# Reading mutations at an antibody interface with Cas2

The target is the CRISPR-associated endoribonuclease Cas2: MHVIIVYDVAEERVNKVNKFLRSYLHWIQNSVFRGDITQSQLQAIKDGIKGIIEEDYDSVTIYVLPSEKYLKVINIGIEKGTTDMIF

The starting binder is an antibody Fv: VH: QVQLVQSGAEVKKPGSSVKVSCKASGYIDKTFPTNWVRQAPGQGLEYLGIIFAHADHANYNEKFKGRVTITADKSTSTAYMELSSLRSEDTAVYYCARDDDDPGDTSVAMGVWGQGTMVTVSS VL: DVVMTQSPLSLPVTLGQPASISCRSSQSVLNSRGQNFLYWFQQRPGQSPRRLIYQGSNRDSGVPDRFSGSGSGTDFTLKISRVEAEDVGVYYCMQDYQIPLTFGQGTKLEIK

Predicted starting complex, target first:
Amino acid sequence: MHVIIVYDVAEERVNKVNKFLRSYLHWIQNSVFRGDITQSQLQAIKDGIKGIIEEDYDSVTIYVLPSEKYLKVINIGIEKGTTDMIF
Amino acid sequence: QVQLVQSGAEVKKPGSSVKVSCKASGYIDKTFPTNWVRQAPGQGLEYLGIIFAHADHANYNEKFKGRVTITADKSTSTAYMELSSLRSEDTAVYYCARDDDDPGDTSVAMGVWGQGTMVTVSS
Amino acid sequence: DVVMTQSPLSLPVTLGQPASISCRSSQSVLNSRGQNFLYWFQQRPGQSPRRLIYQGSNRDSGVPDRFSGSGSGTDFTLKISRVEAEDVGVYYCMQDYQIPLTFGQGTKLEIK
Repeated sequence: MHVIIVYDVAEERVNKVNKFLRSYLHWIQNSVFRGDITQSQLQAIKDGIKGIIEEDYDSVTIYVLPSEKYLKVINIGIEKGTTDMIF
Repeated sequence: QVQLVQSGAEVKKPGSSVKVSCKASGYIDKTFPTNWVRQAPGQGLEYLGIIFAHADHANYNEKFKGRVTITADKSTSTAYMELSSLRSEDTAVYYCARDDDDPGDTSVAMGVWGQGTMVTVSS
Repeated sequence: DVVMTQSPLSLPVTLGQPASISCRSSQSVLNSRGQNFLYWFQQRPGQSPRRLIYQGSNRDSGVPDRFSGSGSGTDFTLKISRVEAEDVGVYYCMQDYQIPLTFGQGTKLEIK
């Protein structure tokens, strides 16, 4: 499956969430990650995020697609998210 | 304040494996990851990988994937790095380095380092 | 992988004089919030590395103010305003923008 993760997390926790997600997914832009994962990886990501955030104050949203081919990306303005897809 | 204490120096033969331990002492926020870095004699620093102990998840430098295994035991606050199929080129000091849990107001990389573990691979 | 290139690799300096070390990354390490994921480490002879500078320009606790970091994006500089005998060692830049984390080759600072 292909997922997009968007988060709004307090300053004292945001760098932990960011670094954790970089171990699973591609960092697209500030507070946005996406990539291909398995169902077991999705559950591991959810559990790992829950270990870091304060659920009363922080927000994490996961959009799940069957595959990347269902994702249409339209960029307006300066292009972001070209960080690490190198051979 | 956290300190990292690594296991002692090891001498290994080519083709064997080595497992280095890294024990954290003091108060530990287990959501901070532990990194592993090595340094061959007279050479620079080389990244091996990282473990997120709270999620039991490791990520590896592709150069070492297939030979390196990084694990953690949360109950003892100890991380482990195991390198298999040792070659003479693997002779190095192996460091663990943890991200800081209180470097002022931000969480930042590799603020706390172990003392290093010398691994010598010779026939 | 992000390639980190340091210059010079060897830096002999007279005591009390300034020193400057350059670090360039093969791609930007600046995020859209203006944070540079660039670090400087010092390794004294026979010791573990020590973090000096985080996020391009912030001095770590206990680091003397004669050390300063500057730059953004792909070009970064570590400066020592007045070199002291205790500053002898190897200096590394490192990026934490993407995994794997990568280091520069190191700059050996010596007193001439």

HC and LC mark the antibody's heavy and light chains, and residues without a prefix belong to the target. Numbering runs sequentially along each chain rather than following an antibody scheme.

The site centres on a target helix bearing positively charged K16, K19 and R22, polar N15 and S23, and aromatic F20. The HC loops cover much of this helix and reach G48 and I52 on another, while the LC loops meet R22, W27 and N30.

All structures and binding effects here are computed, and however plausible, none has been measured. Each mutant is compared with the working design, the best variant so far.

## 1. HC T31Q + HC F32D

Swap in HC T31Q + HC F32D and the antibody ends up a weaker predicted binder. Both original CDR-H1 residues lie against target K16, and the threonine also hydrogen-bonds to it and touches I52. An aspartate might seem a natural partner for lysine, but the mutant cannot be placed reliably, so no such pairing can be confirmed.

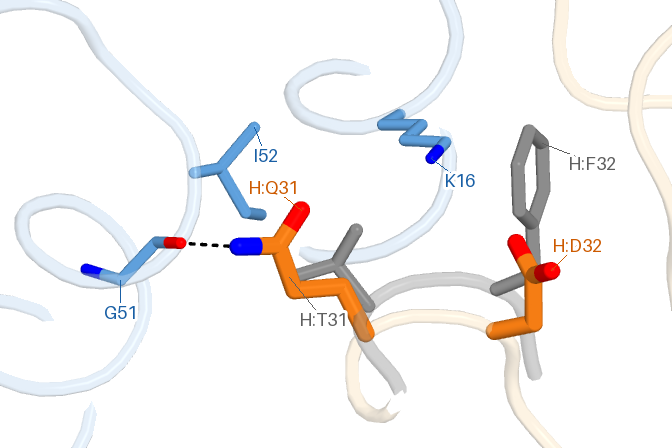
HC T31Q + HC F32D beside target K16, G51 and I52, with old side chains gray, new ones orange and target residues blue. Each close-up shows one of several predicted models, with close polar atoms joined by dashes; the discussion ignores those that don't recur across predictions.

## 2. HC H54S + LC D96Q

Here HC H54S + LC D96Q is evaluated, and the result is a looser predicted binder than the working design. HC H54 rests on F20, G48 and I52 and hydrogen-bonds to the G48 backbone, while LC D96 forms salt bridges with K19 and R22. The new geometry is uncertain, but losing either the ring or the charge could be costly.

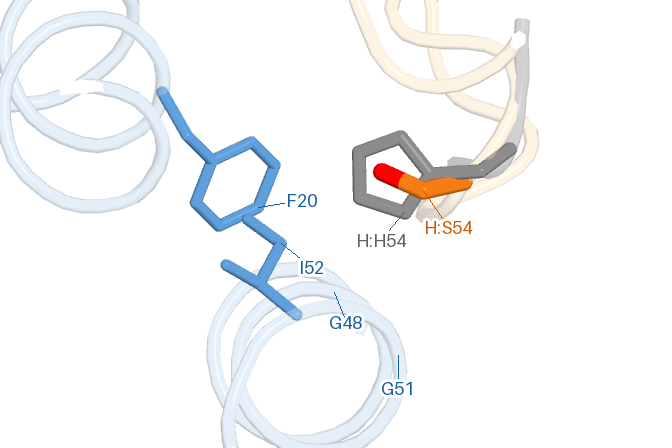
HC H54S with target F20, G48, G51 and I52.

## 3. HC P33L + LC Y97A

For HC P33L + LC Y97A, computed binding shows a loss relative to the working design. HC P33 only grazes K19, whereas LC Y97 lies against W27 and T83. With no dependable model of the mutant, the missing ring cannot be separated from a possible change in CDR-H1 shape on replacing proline.

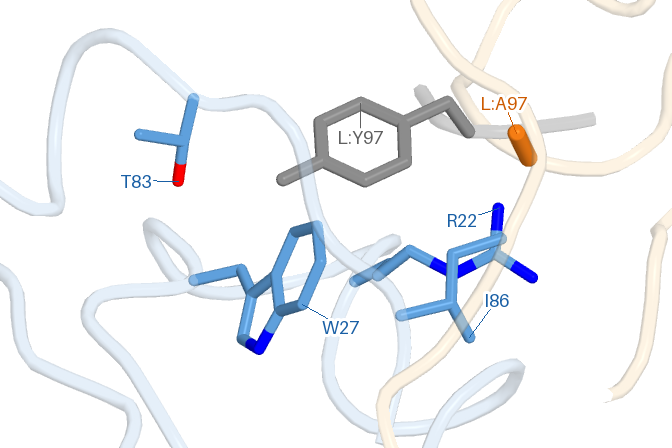
LC Y97A with target R22, W27, T83 and I86.

## 4. HC N35D + LC Y97S

The predicted effect of HC N35D + LC Y97S on binding is neutral. HC position 35 stays at the fringe of K19, and the LC serine trades W27 and T83 for F87. Elsewhere, HC T106 gains contact with E12 and LC R33 with V14, while HC S107 loses its hydrogen bond to N15. These shifts may cancel out, and the working design stays unchanged.

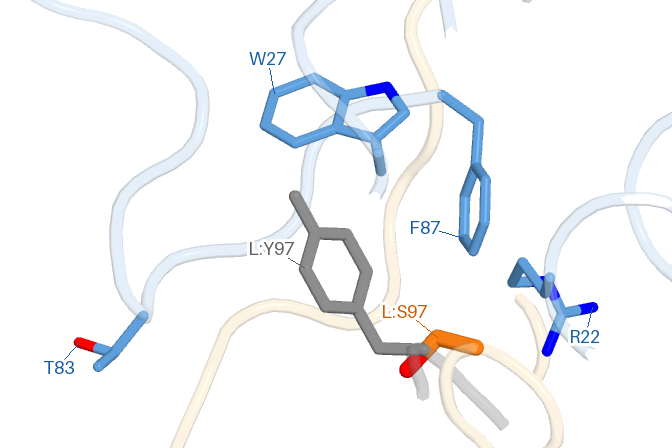
LC Y97S with target R22, W27, T83 and F87.

## 5. HC H57N + HC S107T

Introduce HC H57N + HC S107T and modelled binding weakens. HC H57 hydrogen-bonds to S23 and leans on Y24, and HC S107 bonds to N15 through its backbone. The shorter asparagine may fail to span the histidine's partners, though there is no trustworthy mutant structure to check.

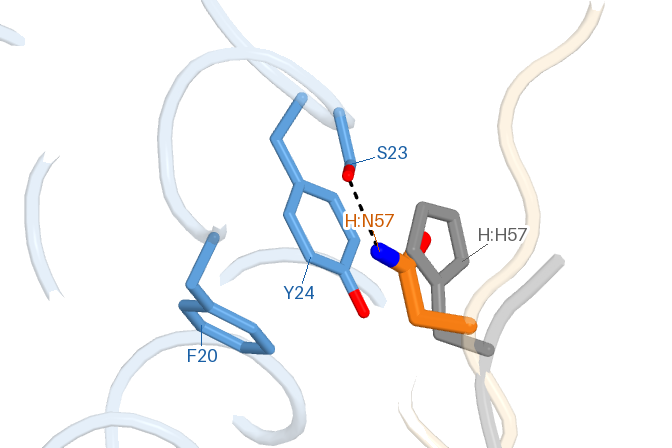
HC H57N with target F20, S23 and Y24.

## 6. HC H54F + LC Y97F

The mutant under evaluation is HC H54F + LC Y97F, and it is expected to bind more loosely. Both positions stay aromatic but lose polar groups, including the ring nitrogens that let HC H54 hydrogen-bond to the G48 backbone. That loss is a plausible cause, although the new contacts are unresolved.

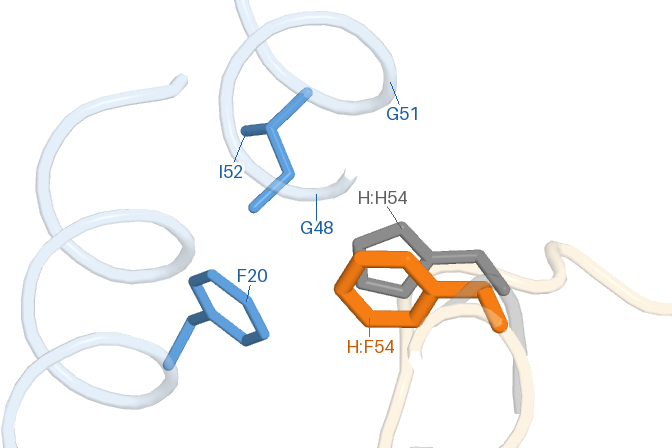
HC H54F with target F20, G48, G51 and I52.

## 7. HC D29F + LC R33N

Binding is examined for HC D29F + LC R33N, and the prediction is a loss. Beforehand, HC D29 forms a salt bridge with K16 and LC R33 hydrogen-bonds to target S31. The mutant's placement is unclear, but phenylalanine cannot supply the charge, and asparagine lacks arginine's reach.

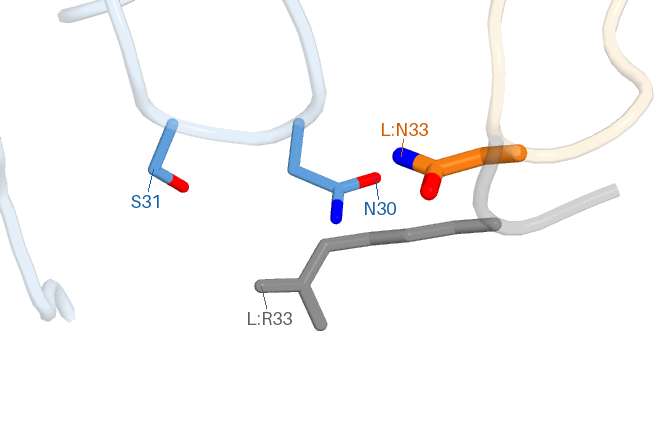
LC R33N with target N30 and S31.

## 8. HC P33D + LC Q98H

The computed effect of HC P33D + LC Q98H is negative. HC P33 merely brushes K19, and LC Q98 skims R22, T83 and D84. These faint contacts do not explain the result, and the mutant yields no reliable structure. Both mutants that replace this proline fare worse, hinting at a role in loop shape.

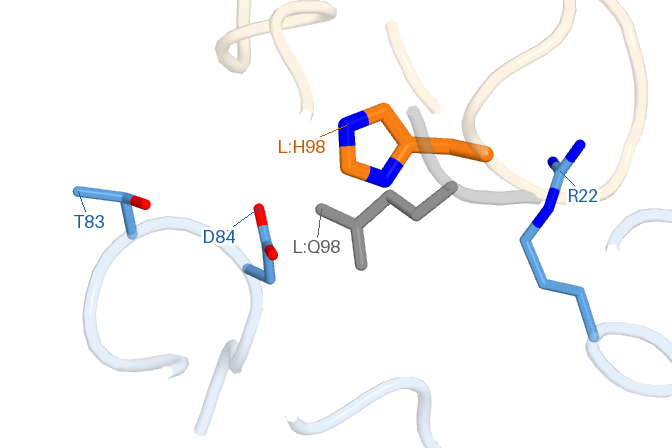
LC Q98H with target R22, T83 and D84.

## 9. HC H54F + LC L101D

Put in HC H54F + LC L101D and the binder comes out weaker in the prediction, with no settled binding geometry. Phenylalanine again cannot make the histidine's bond to G48. LC L101 only just reaches K19, and an acid there fails to rescue the design. HC H54F is the common suspect in mutants 6 and 9, but neither isolates it.

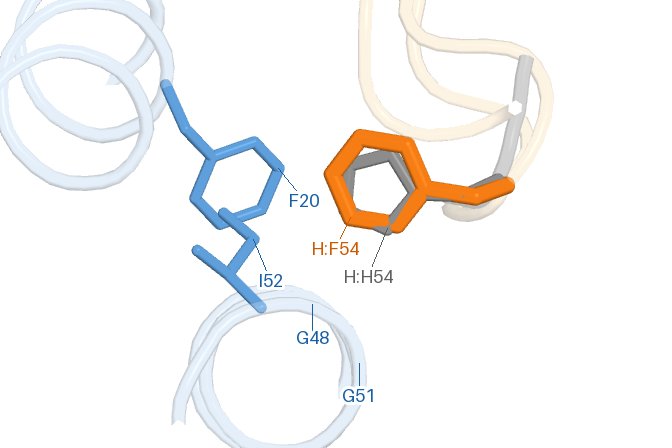
HC H54F beside target F20, G48, G51 and I52.

## 10. HC S107L + LC I99L

Evaluating HC S107L + LC I99L gives a tighter predicted binder than the working design. In CDR-H3, serine's backbone hydrogen bond to N15 gives way to leucine packing against N15, K16 and K19. Lysine has a long hydrocarbon stem beneath its charge, which probably suits a nonpolar neighbour.

LC L99 keeps the isoleucine's contacts with R22 and S23, and the LC Y97 backbone gains a hydrogen bond to R22. Either mutation may contribute, and both are carried forward.

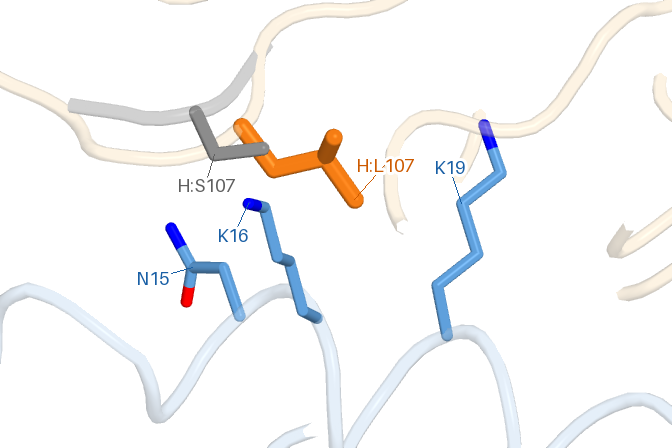
HC S107L with target N15, K16 and K19.

## 11. HC D29E + LC F37V

For HC D29E + LC F37V, modelled binding falls below that of the updated working design. Glutamate keeps the charge yet loses the salt bridge, scarcely touching K16, which suggests that side-chain length matters here. The smaller LC valine gives up phenylalanine's contact with W27. Elsewhere, LC S32 settles against N30 and LC Q27 leaves T83.

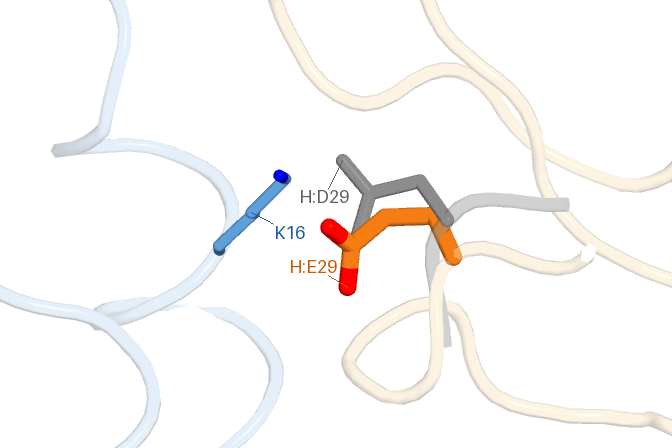
HC D29E with target K16.

## 12. HC F32L + HC F52I

The predicted effect of HC F32L + HC F52I is strongly negative. HC F32 covers K16, and HC F52 spans K19, F20 and S23 on the central helix. No convincing mutant complex emerges, but a branched isoleucine may be a poor substitute for the broad, flat ring at HC position 52. Each mutation's share is unknown.

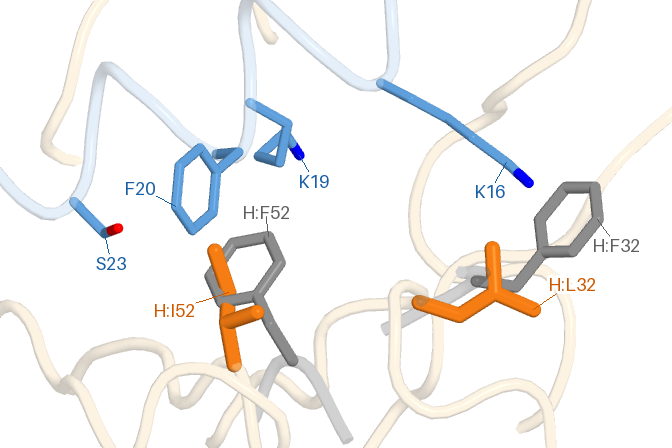
HC F32L + HC F52I with target K16, K19, F20 and S23.

## 13. HC D105G + LC S32D

Swap in HC D105G + LC S32D and the antibody becomes a stronger predicted binder. LC S32, by now only brushing N30, becomes an aspartate that sits against it. HC D105 has no stable partner, and its replacement lightly touches E12. Glycine may ease repulsion near that glutamate or let the loop adjust.

HC T106 also gains contact with N15 and LC R33 with V14, while LC Q27 loses T83. Both mutations join the working design.

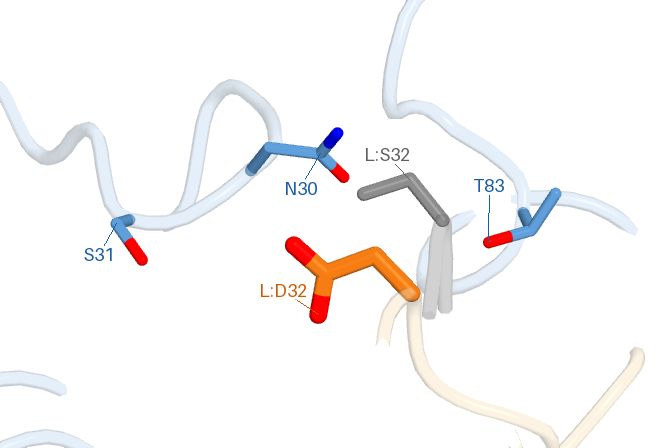
LC S32D with target N30, S31 and T83.

## 14. HC H54L + LC Q27M

With HC H54L + LC Q27M under evaluation, the expected result is a looser binder. Leucine retains contact with G51 but loses the histidine's packing on G48 and I52 and its hydrogen bond to the G48 backbone. LC M27 only skims T82 and D84, where glutamine has no lasting contact. The histidine's combination of shape and polarity seems hard to replace.

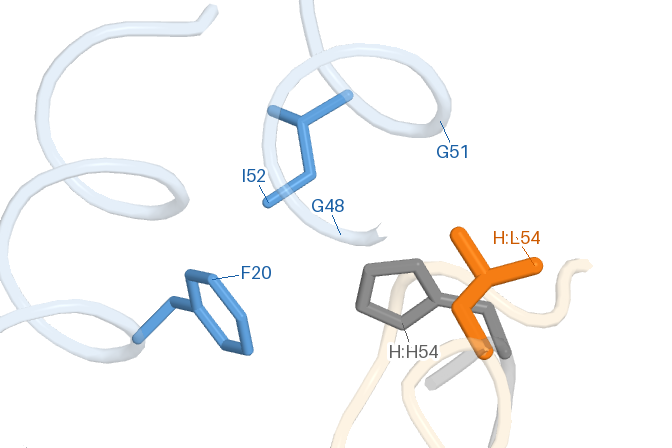
HC H54L with target F20, G48, G51 and I52.

## 15. HC F32N + HC T106D

Binding is examined for HC F32N + HC T106D, and the prediction is a gain over the working design. HC T106 simply rests on N15, whereas the aspartate nestles against E11, E12, R13 and N15, hydrogen-bonding to the N15 side chain and the backbone of N15 and K16. Backbone amides near the start of a helix often welcome a carboxylate, which may explain the fit.

HC N32 replaces packing on K16 with a hydrogen bond, and HC D101 gains a salt bridge to that lysine. HC T31 leaves K16 and touches I52. Both mutations are kept.

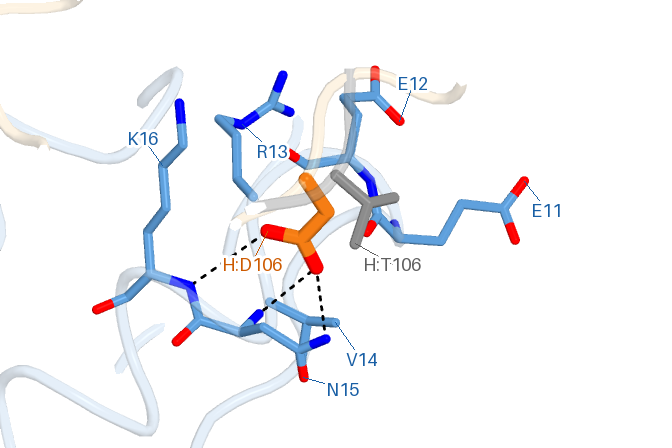
HC T106D with target E11, E12, R13, V14, N15 and K16.

## What the predictions favor

The best design overall combines HC F32N + HC D105G + HC T106D + HC S107L + LC S32D + LC I99L: VH: QVQLVQSGAEVKKPGSSVKVSCKASGYIDKTNPTNWVRQAPGQGLEYLGIIFAHADHANYNEKFKGRVTITADKSTSTAYMELSSLRSEDTAVYYCARDDDDPGGDLVAMGVWGQGTMVTVSS VL: DVVMTQSPLSLPVTLGQPASISCRSSQSVLNDRGQNFLYWFQQRPGQSPRRLIYQGSNRDSGVPDRFSGSGSGTDFTLKISRVEAEDVGVYYCMQDYQLPLTFGQGTKLEIK

Its predicted binding is far better than that of the start, and its interface is modelled with moderate confidence.

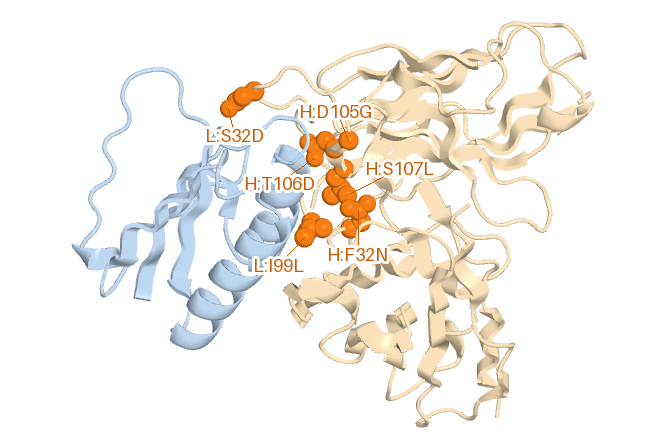
The whole final complex, with the target pale blue, the binder pale orange and side chains that differ from the start as orange spheres.

Because the mutations come in pairs, preferences at single positions remain inferences. The predictions favor short acids facing the target's basic helix: HC D29 and HC D101 at K16, HC D99 at K19, and LC D96 at K19 and R22. HC D106 engages the helix backbone beside a flexible HC G105, while HC N32 and LC D32 offer polar partners to K16 and N30.

For packing, they favor an aromatic HC F52 over K19, F20 and S23, with HC L107 and LC L99 along the lysine and arginine side chains. HC H54 and HC H57 provide rings that also hydrogen-bond, at G48 and S23 respectively.

The changes to avoid, on these predictions, are replacing those histidines or HC P33, shrinking HC F52, and neutralizing LC D96. Even a conservative swap such as HC D29E deserves caution, since this target appears to need each charge at the proper reach.